# Designing a minibinder against SsrA-binding protein

The target is bacterial SsrA-binding protein.

Target sequence: MEIKNKKANFDYYIEETLECGIELKGTEIKSLRKGSGDLKDTFCLIRKNEVYLVNMYIARYEEGNQFNHQERRTRKLLLHKNEIKKLKEKIEREGYSLVPLKAYLVNNKVKVLIGVGKGKKLYDKRQTIKERDLKRENAILK

Starting binder sequence: DEDDGVIVTGPPDAPAFKRFAKQFRRELRARGELEGMTENQFWDRAFEEFKRLKRDEPEEAKKYEYEQ

Computed backbone of the complex, before any changes:
């Protein structure tokens, strides 16, 4: 089983990756084993030193169980605290973005590969970077 | 403010969504709808409403593209 975020590979230059666990309900694990998930428009949120995956679709499980999961609920990614600290520094200091690249099985556990990269449109914004540098220079003169 | 330390990353409209979510939380609190809601449930609802706003009320959504 492998669920890829196809749009991420077209929109970003990925410089690093990090394999994360993900906190799932039993019905979500069952659906993902059948490949019934989608990472389109999925993004990361960092809050109180935890990383969350927002808007990931996991289909309700086929048995019609009324205790199924909400399909696009926010889910916690499982990372070490040192890894989260490093990610926050890259985002805040170096302008990196986190983008989910794929979900897959490792030793019967679901993992999510998180990419650390920069949007391809960022390279087309060199003029905007020059404008920011000029704005910063003007603030110093005030 | 409980949203000041939150990082939204990935989508190109992340700053606009964060600004929307900040206002949306205030609106839910004022209506008494925030009580009993988990933080994850808030972010789920905020993103669903942001998507609806962009689809159905694009002029209102544009207001969040700029800081005040």
């Amino acid at each position: 089983m492998e669920i890829k975020n196809k749009k991420a590979n077209f929109d970003y230059y990925i410089e690093e990756t990090l394999e994360c666990g993900i906190e799932l309900k039993g019905t979500e694990i069952k659906s993902l084993r059948k490949g019934s998930g989608d990472l389109k428009d999925t993004f990361c949120l960092i809050r109180k030193n935890e990383v969350y995956l927002v808007n990931m679709y996991i289909a309700r499980y086929e048995e019609g169980n009324q205790f199924n999961h909400q399909e696009r609920r926010t889910r916690k990614l499982l990372l070490h605290k040192n890894e989260i600290k490093k990610l926050k520094e890259k985002i805040e200091r170096e302008g990196y973005s986190l983008v989910p690249l794929k979900a897959y099985l490792v030793n019967n556990k679901v993992k999510v590969l998180i990419g650390v990269g920069k949007g391809k449109k960022l390279y087309d914004k060199r003029q905007t970077i020059k404008e920011r540098d000029l704005k910063r220079e003007n603030a110093i003169l005030k | 403010d409980e949203d000041d330390g939150v990082i939204v990353t990935g989508p190109p409209d992340a700053p606009a969504f964060k600004r929307f979510a900040k206002q949306f939380r205030r609106e839910l609190r004022a209506r008494g709808e925030l009580e009993g809601m988990t933080e994850n449930q808030f972010w789920d609802r905020a993103f669903e409403e942001f998507k609806r706003l962009k689809r159905d009320e694009p002029e209102e959504a544009k207001k969040y593209e700029y800081e005040q």

All structures and outcomes described here are predictions from models, and none has been checked by experiment.

## The second helix and its charged neighbours

The first design applies E39D and K51I to the starting binder, our initial template, and is a poorer predicted binder. Both positions lie in the binder's second helix. Like Glu39, the shorter Asp39 rests against target Arg47, and it adds salt bridges to Arg47 and Lys48. Binder Lys51 donates a hydrogen bond to target Asn55, whereas isoleucine cannot and makes no lasting contact. The new salt bridges are not enough to make the pair worthwhile.

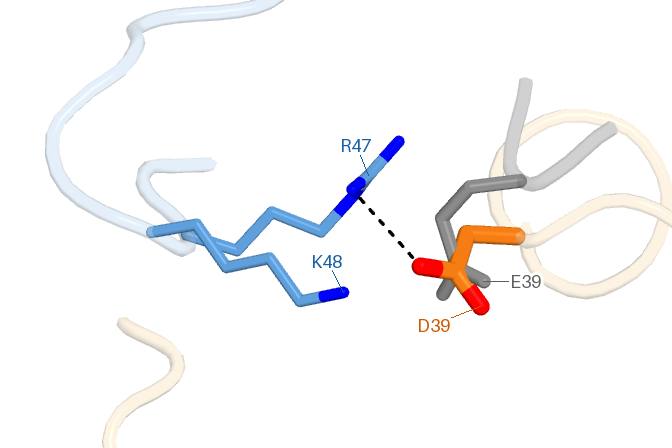
E39D beside target Arg47 and Lys48, with the old side chain gray, the new one orange and target residues blue. The close-ups each come from a single predicted structure, whose polar contacts are dashed; the description keeps to bonds found in a majority of the models.

Swapping in E39I and N40H is predicted to be strongly deleterious. Ile39 still meets target Arg47, but without a complementary charge. Binder Asn40 lies against target Tyr52 and Thr74, and the larger histidine keeps only Tyr52. The binder shifts, and its Asp44 loses touch with target Arg73, suggesting that this patch is easily disturbed.

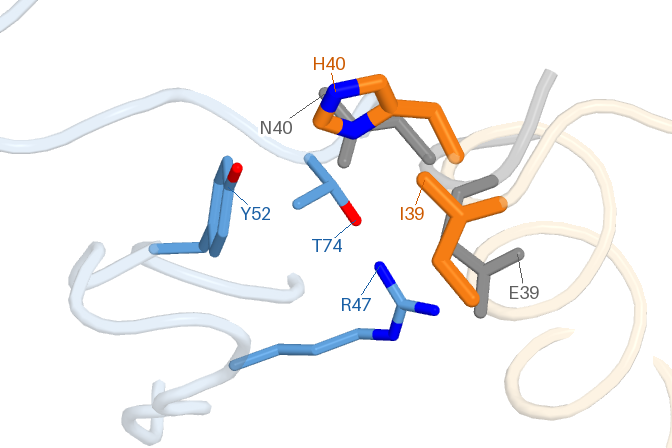
N40H and E39I with target Arg47, Tyr52 and Thr74.

With E39Q and K51R, predicted binding is reduced. Gln39 retains the contact with target Arg47 but is uncharged. Binder Arg51 gives up the hydrogen bond to target Asn55 and presses against target Arg72, a like charge that was already near the lysine. Both swaps plausibly make the electrostatics less favorable.

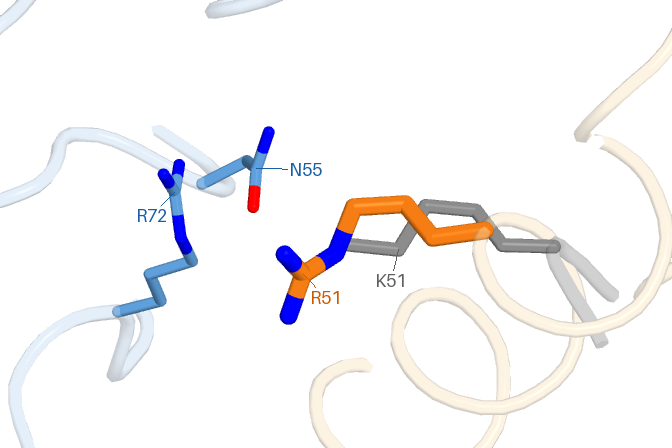
K51R with target Asn55 and Arg72.

## The strand and its surroundings

The combination of G5F and K51D brings a large predicted loss. Gly5, in the loop before the binder's strand, only grazes target Ile46; phenylalanine reaches Lys88 and Glu92 on a target helix. Asp51 removes the like charge near target Arg72, yet finds no stable partner and loses the bond to Asn55. The binder changes position, so the added ring may be displacing it instead of filling free space.

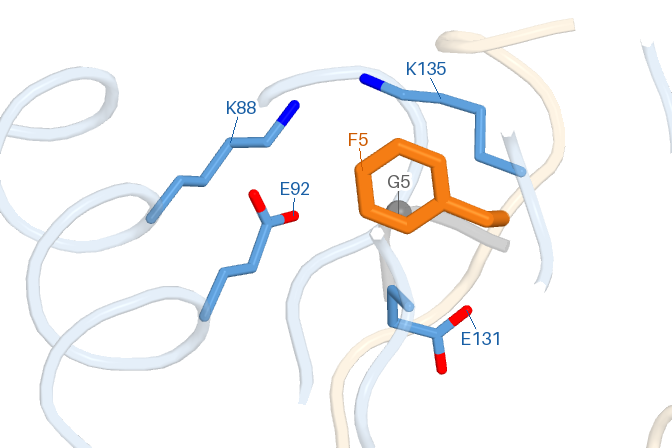
G5F with target Lys88, Glu92, Glu131 and Lys135, the old binder superimposed on the new pose.

T9V together with E39A is expected to hurt. Binder Thr9 pairs its backbone with that of target Cys44, and its hydroxyl bonds to the backbone of target Leu98. Valine has a similar shape and preserves the strand pairing, but lacks the hydroxyl. It touches target Ile91, which binder Ile7 now leaves. Ala39 stays beside target Arg47 without a charge, so either lost polar group could be responsible.

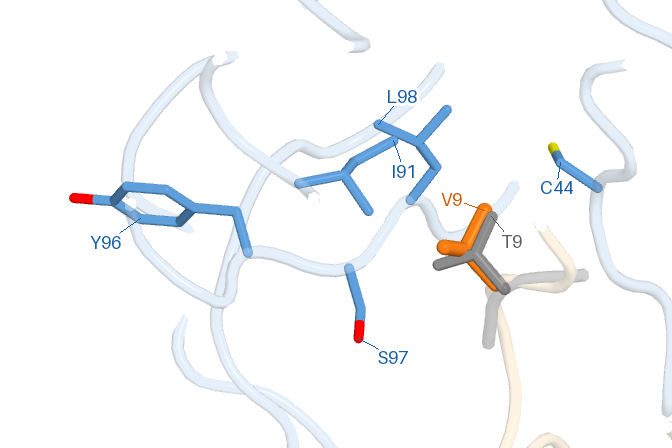
T9V with target Cys44, Ile91, Tyr96, Ser97 and Leu98.

The design carrying D3V and F17R is a better predicted binder and becomes the template. Binder position 3, in the opening loop, has no persistent target contact before or after. In the first helix, Arg17 lies against target Phe43 as Phe17 did, an arrangement that suits arginine's flat, charged end. Elsewhere, binder Thr9 reaches target Ile91 and binder Asn40 bonds to target Arg47. Binder Phe47 trades target Asn55 for Leu45, and binder Lys51 also lets go of Asn55. These mixed changes offer no clear explanation for the gain.

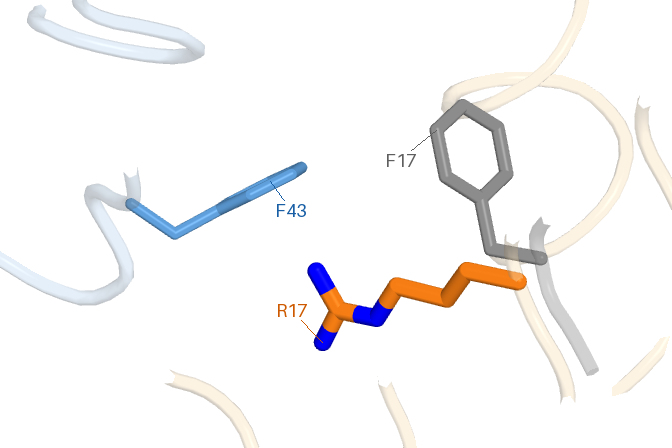
F17R beside target Phe43.

When I7W and D44N are introduced, predicted binding is sharply reduced, and the binder can no longer be placed reliably. In the template, Ile7 pairs its backbone with target Ile46 and nestles among Ile46, Lys88, Ile91 and Glu92, a site that may be too tight for tryptophan. Binder Asp44 touches target Arg73 and bonds to both the backbone and side chain of Thr74. Asparagine would remove its charge and replace an acceptor with a donor. Either swap could undo an anchor.

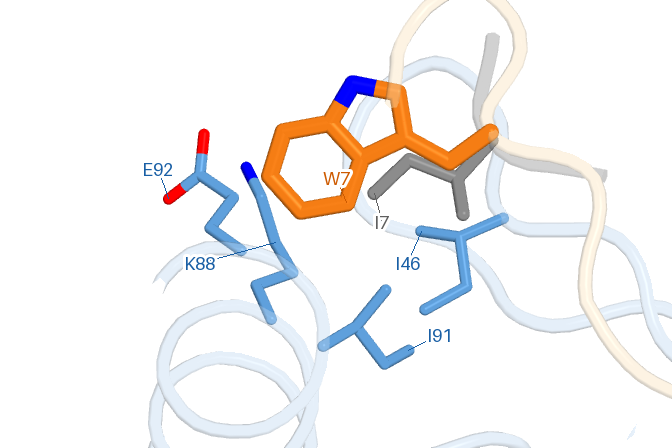
I7W with target Ile46, Lys88, Ile91 and Glu92.

The pair G5D and E48A is predicted to be neutral, and the template stays. Asp5 skims target Ile46 just as glycine does. In the second helix, Glu48 only brushes target Asn55, and alanine withdraws from it. Both side chains appear to be peripheral.

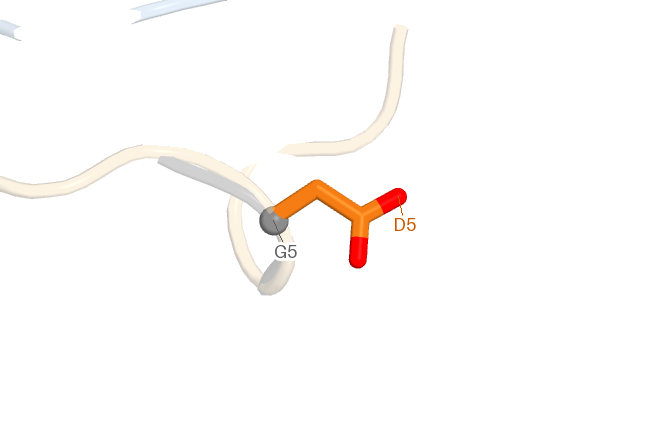
G5D, with no target residue near enough to be drawn.

## The loop after the strand and the helical face

Combining P12E with R17F gives a predicted gain, and this design becomes the template, with Val3 retained. Binder Pro12 has no regular partner, while glutamate comes just within reach of target Lys121, perhaps adding a weak attraction. The restored Phe17 meets target Phe43 ring to ring. Binder Phe47 moves from target Leu45 back to Asn55, and binder Lys51 recovers its hydrogen bond there. Since this design and its predecessor improve with opposite swaps at position 17, neither establishes a preference between arginine and phenylalanine.

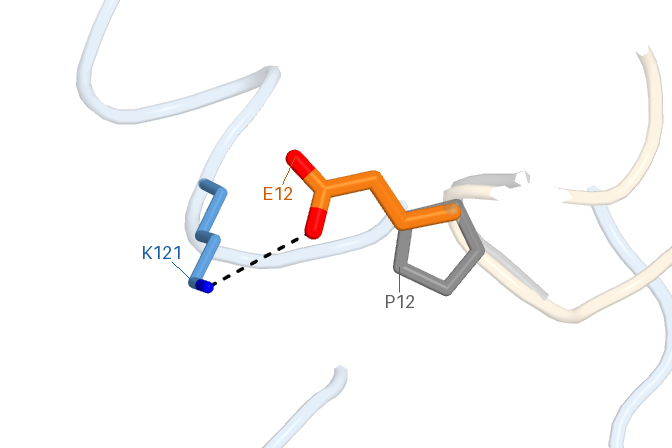
P12E near target Lys121.

G10W with E48L is a much poorer predicted binder. Binder Gly10, just past the strand, makes a backbone hydrogen bond to target Tyr12. Tryptophan forfeits that bond and leans on target Phe43. The binder shifts, its Thr9 no longer fits against target Cys44, and its Lys51 leaves target Asn55. Leu48 drops only faint contacts, and alanine was tolerated there, so bulk at position 10 is the likelier cause.

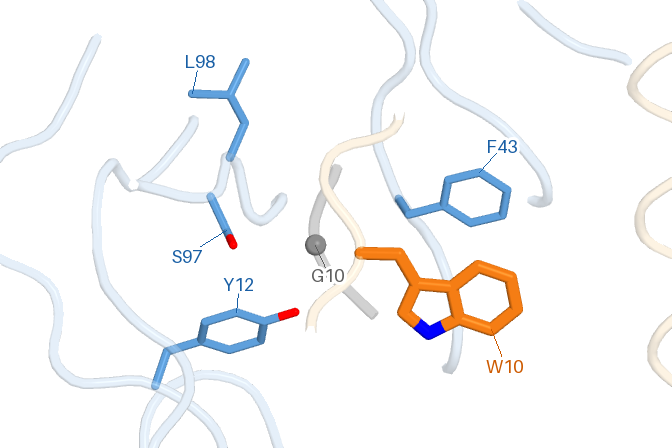
G10W with target Tyr12, Phe43, Ser97 and Leu98.

The swaps V6F and N40Q are expected to hurt considerably. Binder Val6, just before the strand, touches target Leu45 and Arg47, but phenylalanine keeps only Arg47. The longer Gln40 stays beside target Tyr52 and exchanges close packing with Thr74 for a hydrogen bond to its backbone. Binder Glu39 gains salt bridges to target Arg47 and Lys48, while binder Arg25 approaches the like charge of Arg47. The new polar bonds seem a poor exchange for the original fit.

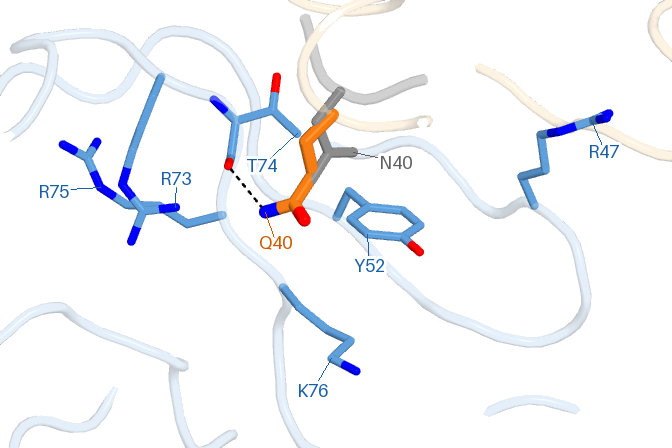
N40Q with target Arg47, Tyr52 and Arg73 through Lys76.

Predicted binding is essentially unchanged by P11M and F50W, which are not carried forward. Met11 keeps proline's contact with target Phe43 and adds a backbone hydrogen bond to target Tyr12, while binder Thr9 slips away from target Ile91. These small changes may cancel. Position 50, in the binder's second helix, does not engage the target with either ring.

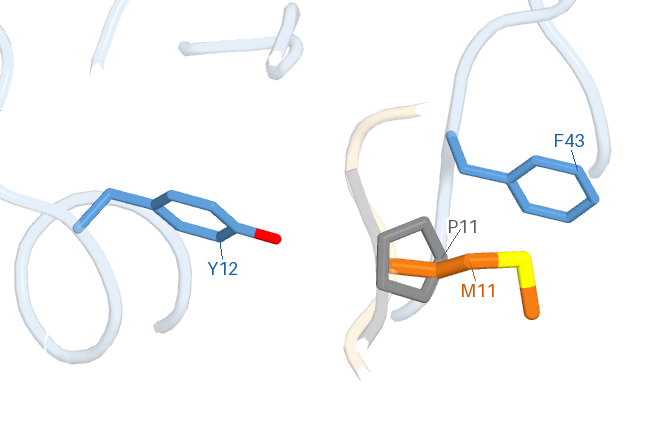
P11M with target Tyr12 and Phe43.

Making W43Y and D44E in the second helix leads to a large predicted loss. Binder Tyr43 still covers target Leu45, though with a smaller ring, and binder Val6 loses contact with that leucine. Glu44 preserves the charge and the hydrogen bonds to target Thr74, but no longer lies against Arg73. Although both swaps are conservative, the result suggests that exact size and reach matter on this face.

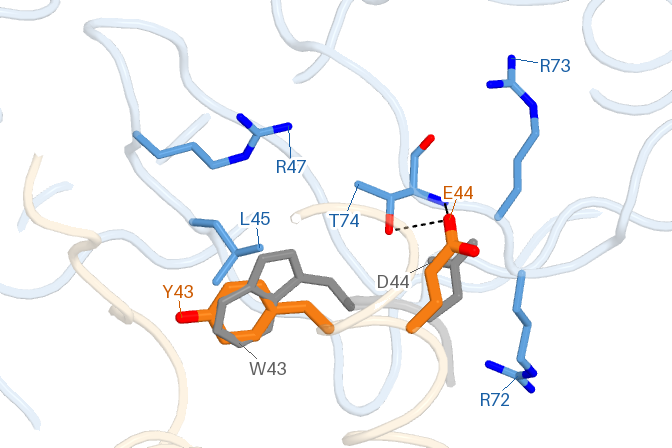
D44E and W43Y with target Leu45, Arg47, Arg72, Arg73 and Thr74.

The design with E12M and F47Y is predicted to be neutral, leaving the template in place. Binder Met12 abandons the marginal contact with target Lys121 for one with target Phe43, and neighbouring Pro11 reaches target Tyr12 and Val99. Binder Tyr47 sits against target Phe43 and Asn55 as phenylalanine does, with no new hydrogen bond. The additional loop contacts bring no evident benefit.

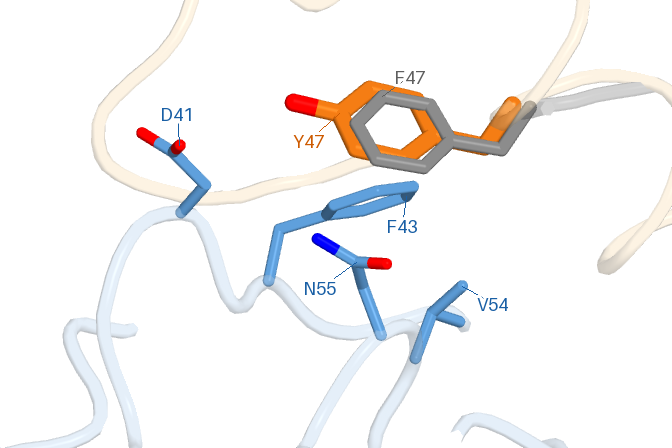
F47Y with target Asp41, Phe43, Val54 and Asn55.

Pairing P11F with F47Y leaves predicted binding about the same, and neither swap is kept. Phe11 behaves like methionine, touching target Phe43 and bonding through its backbone to target Tyr12, while binder Thr9 again loses target Ile91. Tyr47 retains the same partners. Position 11 seems to accept quite different nonpolar shapes, and position 47 either aromatic ring.

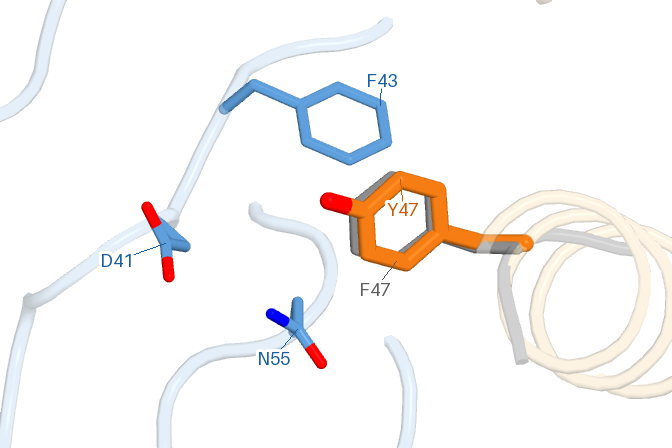
F47Y with target Asp41, Phe43 and Asn55.

## The patch around target Tyr52 and Thr74

V3D combined with N40D is predicted to be highly deleterious. Binder position 3 remains out of steady contact. Asp40 is nearly the size of asparagine and keeps target Thr74, but it forms a salt bridge with target Arg47 and leaves Tyr52. The charge may draw it out of a better position. However, Val3 arrived in an improved design, so its removal could also contribute.

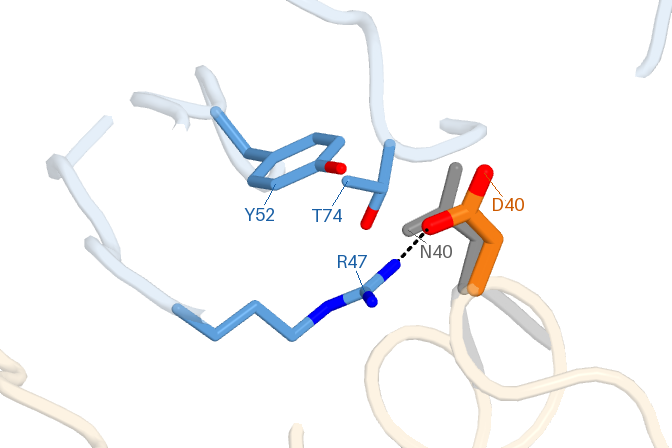
N40D with target Arg47, Tyr52 and Thr74.

With E39D and N40Q, predicted binding falls steeply. Asp39 again forms salt bridges to target Arg47 and Lys48. Gln40 touches target Thr74 and bonds to its backbone, but loses Tyr52. No replacement for Asn40 stays packed against both Tyr52 and Thr74, and each belongs to a much poorer design. This points to asparagine's fit as important, although it is never swapped alone.

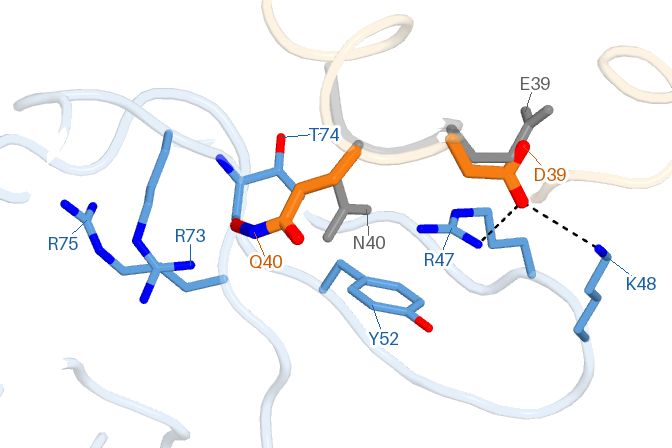
N40Q and E39D with target Arg47, Lys48, Tyr52, Arg73, Thr74 and Arg75.

## What the target wants from a binder

The best design is the P12E and R17F template. Because position 17 returns to phenylalanine, it differs from the start only by D3V and P12E. It is a better predicted binder than the start, with a confidently modelled interface.

Final binder sequence: DEVDGVIVTGPEDAPAFKRFAKQFRRELRARGELEGMTENQFWDRAFEEFKRLKRDEPEEAKKYEYEQ

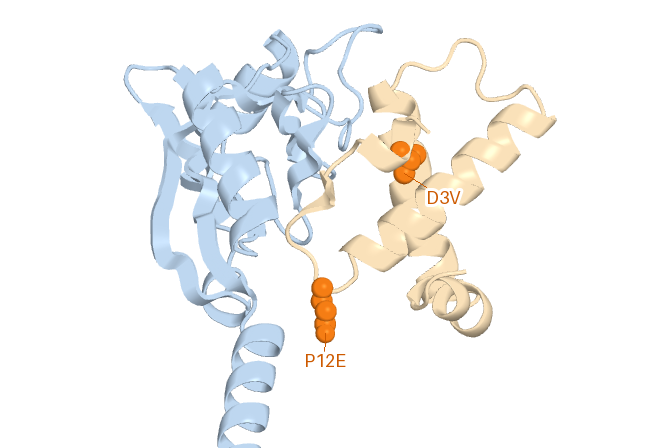
The final complex, with the target pale blue, the binder pale orange and side chains that differ from the start as orange spheres.

The predictions favor a binder strand that pairs with target Cys44 and Ile46. Along and beside it, they favor compact nonpolar side chains at Val6 and Ile7, a hydroxyl at Thr9 for the backbone of target Leu98, and Gly10 next to target Tyr12. Binder Val8, Pro11, Phe17 and Phe47 gather around target Phe43, with room for other nonpolar residues at 11, arginine at 17 or tyrosine at 47.

On the second helix, the favored residues are a large aromatic Trp43 over target Leu45, a small neutral Asn40 against target Tyr52 and Thr74, and a short acidic Asp44 at target Arg73 and Thr74. Glu39 and Lys51 are also best retained, as no design replacing either is predicted to help. Since all swaps come in pairs, these individual preferences are inferences.

The predictions argue against bulky rings at binder positions 5, 6, 7 and 10, and against trading a close fit for extra salt bridges to target Arg47. The gains that persist accompany changes at the edge of the interface, in a design that preserves its central contacts.